Reshaping a nanobody against RsmG

The surface this nanobody covers is mostly helix, bordered by loops and a short stretch of strand, with hydrophobic side chains set among polar and charged ones. It belongs to the 16S rRNA (guanine(527)-N(7))-methyltransferase RsmG from Candidatus Pelagibacteraceae.

Target sequence, possibly a single domain: MQKEEVLQILKKKIGFSYNSVDKLEIYHDFLIKSNKKYNLISKNTEKNIWHRHILDSAQLLLFINLKSKTVIVDLGTGAGFPGLVLAIYGDSIPFHVKLYEKSPVKRAFLREIIKKLTLKKC

Starting nanobody: QVQLVETGGGSVQAGDSLTLSCAASERITDGNAVGWYRQVPGKEREPVAALSSSGSYTNYADSVEGRFTISRDNAKNTMYLRMSSLKPEDTAVYYCAATFYESPTELELYWGQGTQVTVSS

The two are predicted to dock like this:
């Protein structure tokens, strides 16, 4: 599945705003850059992060009722899937995402991308 | 058209356990997110449980957290909802749901026909 096909689903079916899509693009690009040094995701899925990681995470939004004071816990989030994708979607909605990761390298990546995207509810 | 068929509903007493099954007519893969909803007559369907397409993340309604467990078995094209410590307020029609691609750009949510769960005090 190509990036443009994924973006169509994200915007039209799931309801990502243009601002949230811009944040997803920053996340995607930073993940590729970081994965060269740290092996944050498998090389097999790196070829299609939009489909294999971003869209797969975003499908959960069809099943979850996001509302004020909801707390979402993502245990073993790795490179931030699904938790960061959900946080990017809901950045303007007052709910919280708690990301848990044992690996110091992956935690450093997560802290940096949260800062780059100015995610208020992580 | 994708068909989802729930089984395993019935009448039980408070504190009992039940496991619901949902068989899919199409192959369930790691590209498909799955979930369970329930509906009390006269109310809207409410989400109960969701399982991410990778299978690595679950989400539950607050009212069932710690009591219900969603799972799937891709080899059997089946998803499950294990319900324990059942309460009378869990009485509802339970629907399974899954996402499937109709085309590369059409991701659609499909529903089963529902199975009744009745919990008596």

All structures and outcomes here are computed, so every statement about binding is a prediction, not a measurement. Numbering is sequential, with no antibody scheme. Each step makes substitutions in the incumbent, the best nanobody so far.

Step 1 is p.Gly35Asn/p.Tyr57Phe/p.Tyr101Pro. Gly35 grazes target Phe63, Tyr57 rests on target Leu60, Asp74 and Pro82, and Tyr101 lies against target Met1 and Leu55. The variant comes out far behind in the prediction, with no reliable pose. Proline may distort CDR3, though its effect is not isolated.

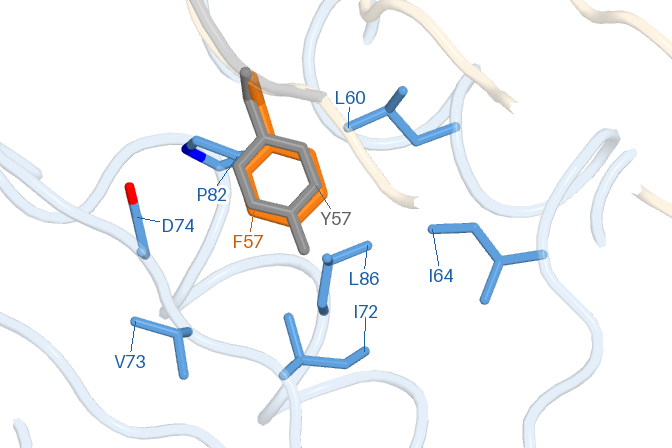
The p.Tyr57Phe variant laid onto the earlier pose near target Leu60, Asp74 and Pro82, with the old side chain gray, the new one orange and target residues blue. Throughout, dashed lines are the polar contacts of just the one model drawn; some don't hold up in repeat predictions, and the text doesn't count them.

Step 2 tries p.Ala97Ile/p.Pro104Lys/p.Leu107Glu in CDR3. Ala97 brushes target Phe63, Pro104 skims target Met1, Glu5 and Ile9, and Leu107 contacts target Ile9 and Gln59. These changes are expected to reduce affinity sharply. No convincing complex emerges, perhaps because glutamate puts a charge beside hydrophobic Ile9.

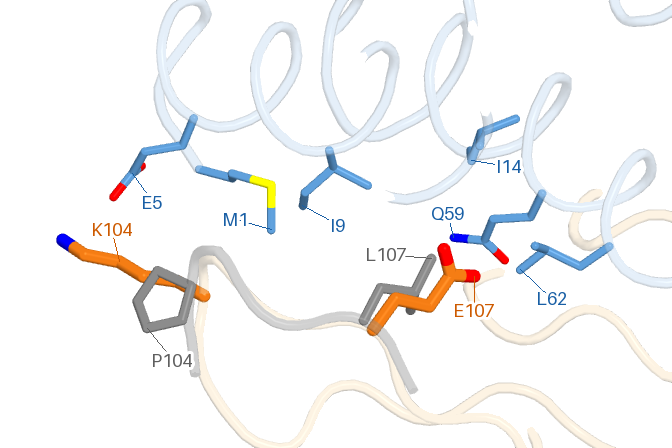
The p.Leu107Glu/p.Pro104Lys substitutions near target Glu5, Ile9 and Gln59.

In step 3, p.Thr99Ile/p.Leu107Ile revisits that leucine and replaces Thr99, which hydrogen-bonds to target Gln59 and touches Phe63. It comes out behind in the prediction. Both isoleucines reach target Leu62, but neither keeps its contact with Gln59. The added hydrophobic contact probably fails to repay that loss.

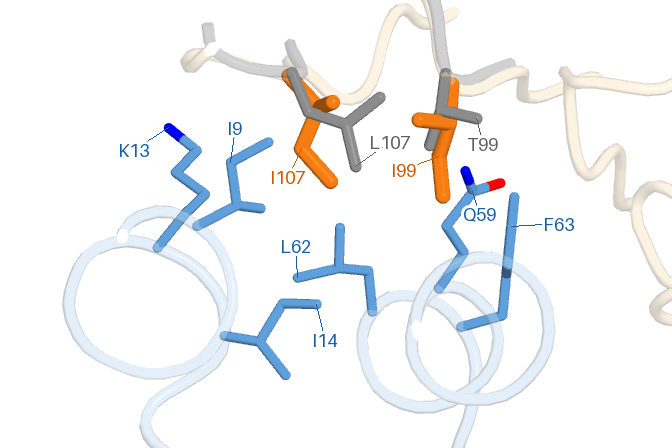
The p.Leu107Ile/p.Thr99Ile substitutions beside target Ile9, Gln59, Leu62 and Phe63.

Step 4 combines p.Asn32Trp/p.Ser52Met/p.Asn59Tyr. Ser52 sits against target Leu60, while Asn32 and Asn59 just reach target Gln59 and Ile64, respectively. The prediction is about level, and the incumbent stays. Met52 adds target Asp56 and Pro82, and Tyr59 leans on target Ile64 and Ile72. Binder Gly31 and Ala33, however, lose their backbone hydrogen bonds to target Gln59, which may offset the gains.

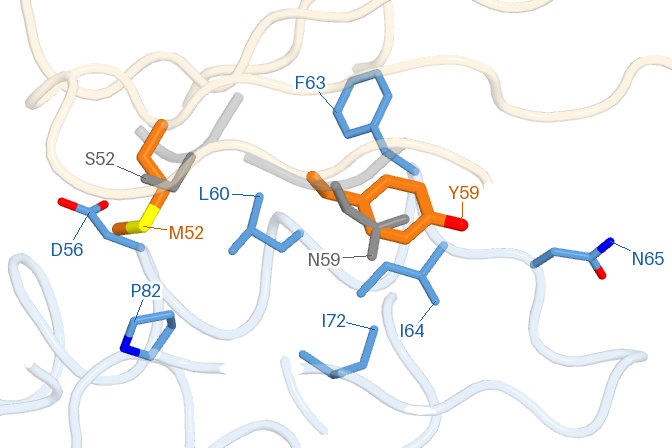
The p.Ser52Met/p.Asn59Tyr substitutions among target Asp56, Leu60, Ile64 and Pro82.

Step 5 is p.Leu51Val/p.Ser53Tyr/p.Tyr101Asn. Leu51 lightly touches target Leu60, Ser53 hydrogen-bonds to the backbone of target Asp56, and Tyr101 covers target Met1 and Leu55. The set is expected to reduce affinity, and its placement is uncertain. Crowding at binder position 53 or loss of the ring at 101 could be responsible.

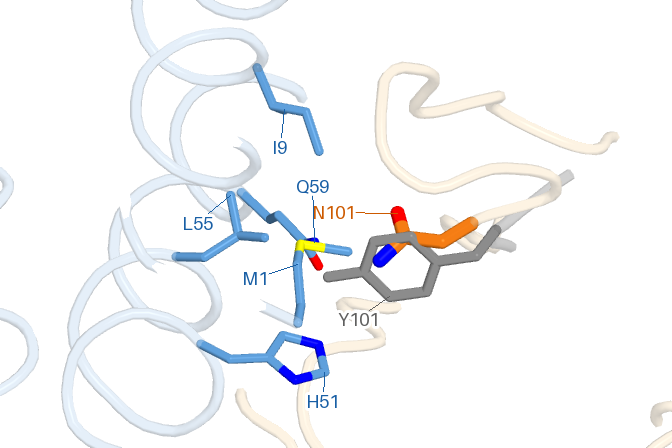
The p.Tyr101Asn substitution near target Met1 and Leu55.

Step 6, p.Ser53Arg/p.Ala97Thr, replaces the same serine and the alanine near target Phe63. The pair falls behind in the prediction, without a dependable pose. Like tyrosine, arginine may be too large for a spot so near the target backbone.

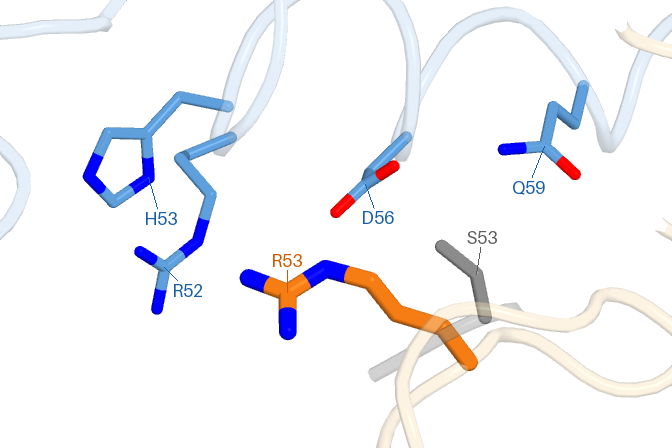
The p.Ser53Arg substitution beside target Arg52, His53 and Asp56.

With p.Tyr57Asp/p.Ala97Pro/p.Leu107Phe, step 7 alters residues next to target Leu60, Phe63 and Ile9, respectively. A large reduction in affinity is expected, and the new contacts cannot be assigned. Aspartate plausibly repels target Asp74, while proline could disturb the base of CDR3.

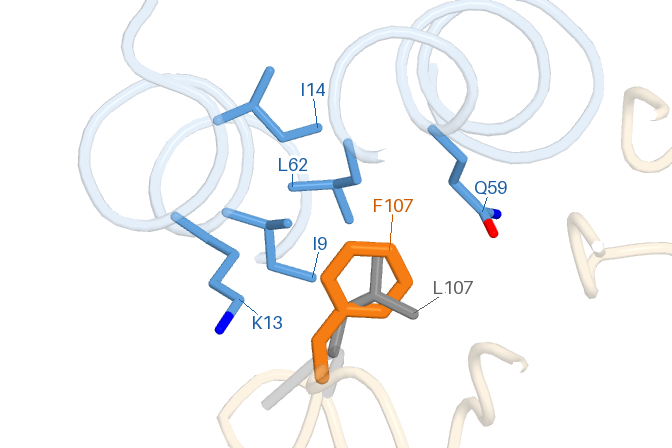
The p.Leu107Phe variant laid onto the earlier pose near target Ile9, Lys13 and Gln59.

Step 8 makes p.Gly31Ala/p.Ala98Ile. Gly31 in CDR1 bonds through its backbone to target Gln59, and Ala98 scarcely meets target Phe63. Predicted affinity is essentially unchanged, so neither substitution is kept. Ala31 preserves the bond, which needs no particular side chain, and Ile98 stays peripheral. Binder Ala33 loses its bond to Gln59, while binder Thr99 gains packing there.

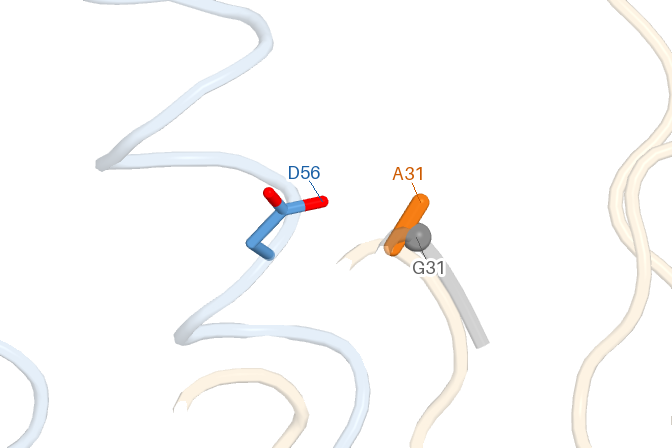
The p.Gly31Ala substitution with target Asp56.

Step 9 applies p.Thr99Ser/p.Tyr101Ala/p.Pro104Ala. Thr99 engages target Gln59 and Phe63, while the other two lie by the target's N terminus. This variant lands far behind in the prediction and has no trustworthy pose. Trimming all three side chains likely removes too much of CDR3's contact surface.

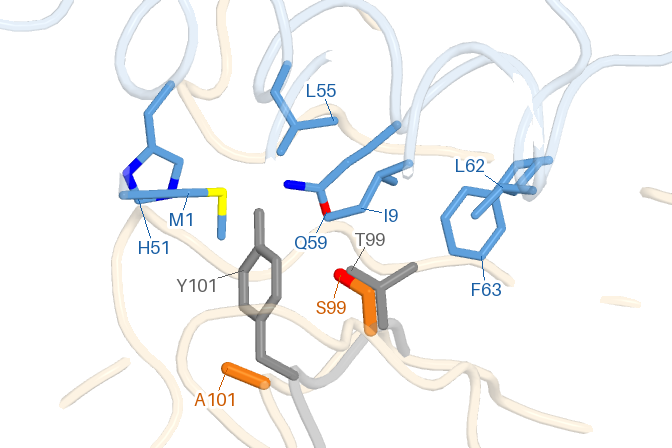
The p.Tyr101Ala/p.Thr99Ser variant laid onto the earlier pose near target Met1, Leu55, Gln59 and Phe63.

Step 10, p.Gly31Tyr/p.Tyr57Leu, changes the glycine bonded to target Gln59 and the tyrosine over target Leu60, Asp74 and Pro82. It roughly ties in the prediction and is not adopted. Tyr31 keeps the backbone bond and reaches target His51 and Arg52. Leu57 retains the tyrosine's partners, suggesting that hydrophobic bulk can stand in for the ring.

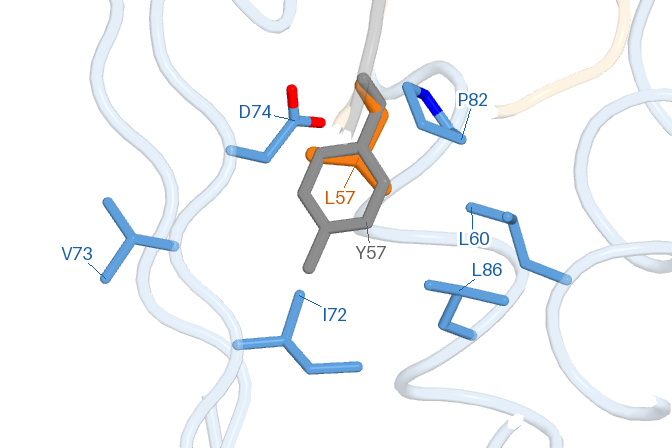
The p.Tyr57Leu substitution beside target Leu60, Asp74 and Pro82.

Step 11 is p.Ile28Leu/p.Leu109Pro. Ile28 has no consistent target contact, whereas Leu109 presses against target Phe63. The pair is expected to reduce affinity. Its pose is unresolved, but proline's restricted backbone may misalign the end of CDR3.

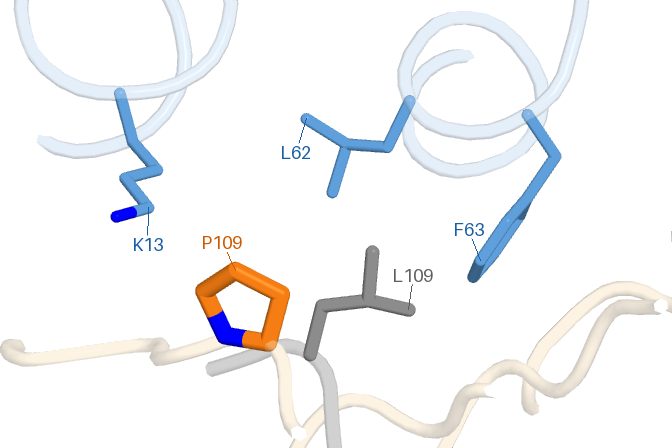
The p.Leu109Pro substitution near target Lys13, Leu62 and Phe63.

Step 12 brings p.Asn59Arg/p.Ala97Asp/p.Leu109Phe. Asn59 grazes target Ile64, and Ala97 and Leu109 both neighbor target Phe63. The design trails far behind in the prediction, with no clear placement. One possible cause is the cost of burying aspartate near that nonpolar ring.

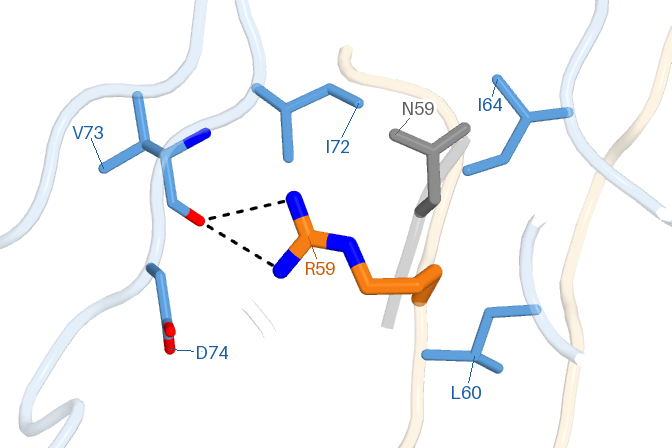
The p.Asn59Arg substitution near target Ile64, Ile72 and Asp74.

Step 13 tries p.Ser52Ile/p.Pro104Met. Ser52 contacts target Leu60, and Pro104 only brushes target Met1, Glu5 and Ile9. The variant comes out ahead in the prediction and becomes the incumbent. Ile52 now spans target Ser57, Leu60 and Pro82, Met104 rests on target Glu5, and binder Tyr101 gains target Ile9. Fuller packing probably helps, and unlike in step 4, CDR1's backbone bonds survive. Neither substitution can be credited alone.

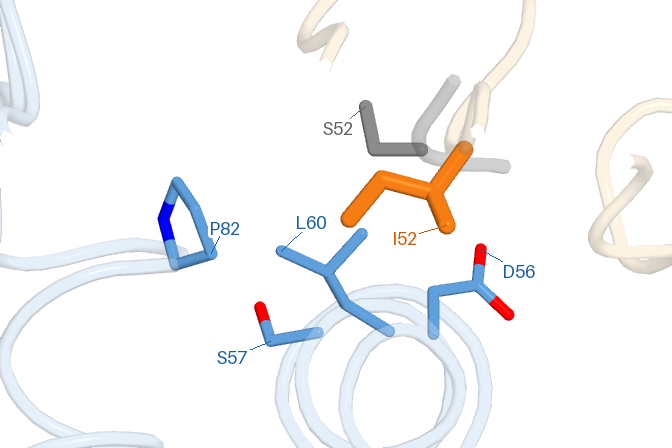
The p.Ser52Ile substitution among target Asp56, Ser57, Leu60 and Pro82.

Step 14 adds p.Gly31Arg/p.Tyr57Ser/p.Leu109Ile to this incumbent. Gly31 bonds to target Gln59, Leu109 meets target Phe63, and Tyr57 now supplements its packing with a hydrogen bond to the backbone of target Val73. The combination is expected to reduce affinity greatly. Arg31 bonds to target His51 and forms a salt bridge with Asp56, but sits near the target's positive Arg52. Ser57 keeps only target Pro82, Ile109 stays on Phe63, and binder Ala33 and Tyr101 lose hydrogen bonds to Gln59. Repulsion and lost contacts likely outweigh the new bonds.

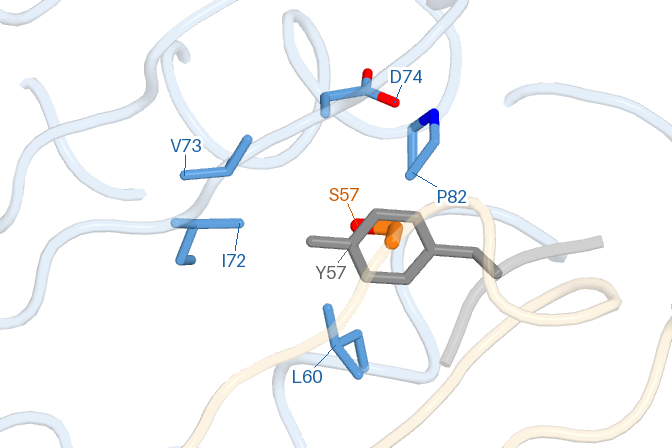
The p.Tyr57Ser substitution near target Leu60, Val73, Asp74 and Pro82.

Step 15 is p.Gly31Asp/p.Ser54Thr/p.Leu109Lys. Gly31 and Leu109 again start at target Gln59 and Phe63, and Ser54 has no lasting partner. The set is expected to enhance affinity, and all three are carried forward. Asp31 keeps the backbone bond, hydrogen-bonds to target His51 and forms a salt bridge with Arg52. Thr54 bonds to target Asp56 and the Arg52 backbone while touching Phe81. Lys109 stays against Phe63 and bonds to the backbone of target Leu62. Although binder Tyr101 loses its bond to Gln59, complementary charge and added hydrogen bonds plausibly explain the shared gain.

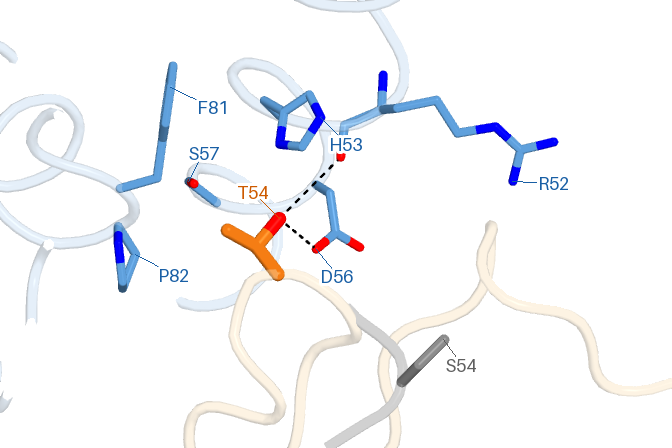
The p.Ser54Thr substitution near target Arg52, Asp56 and Phe81, with the old binder laid onto the new pose.

The best design overall carries p.Gly31Asp/p.Ser52Ile/p.Ser54Thr/p.Pro104Met/p.Leu109Lys. It comes out far ahead of the start in the prediction, with moderate confidence in its modeled interface.

Final nanobody: QVQLVETGGGSVQAGDSLTLSCAASERITDDNAVGWYRQVPGKEREPVAALISTGSYTNYADSVEGRFTISRDNAKNTMYLRMSSLKPEDTAVYYCAATFYESMTELEKYWGQGTQVTVSS

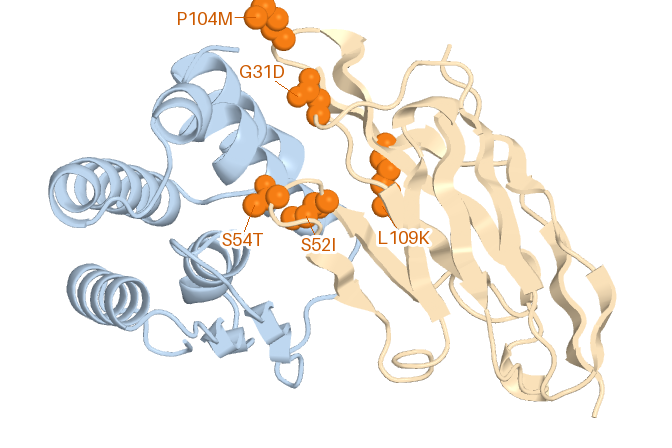
The final complex, with the target pale blue, the binder pale orange and side chains that differ from the start as orange spheres.

The predictions favor a binder that surrounds target Phe63, here with Ala33, Tyr37, Ala50, Thr99 and Lys109, and hydrogen-bonds to target Gln59 through Thr99 and the backbone at 31 and 33. They favor hydrophobic bulk at binder positions 52 and 57, over target Leu60 and Pro82. Binder Tyr101, Met104 and Leu107 cover the target's N-terminal region, where binder Glu108 pairs with target Lys13. Near target Arg52 and Asp56, the preferred combination is an acid at binder position 31 and small hydroxyl-bearing residues at 53 and 54.

Because the substitutions come in groups, the cautions are inferences. On the binder, the predictions lean against bulky residues at 53, small polar ones at 57, replacing Ala97, Tyr101 or Leu107, new prolines in CDR3, and trading Thr99's hydrogen bond for extra packing.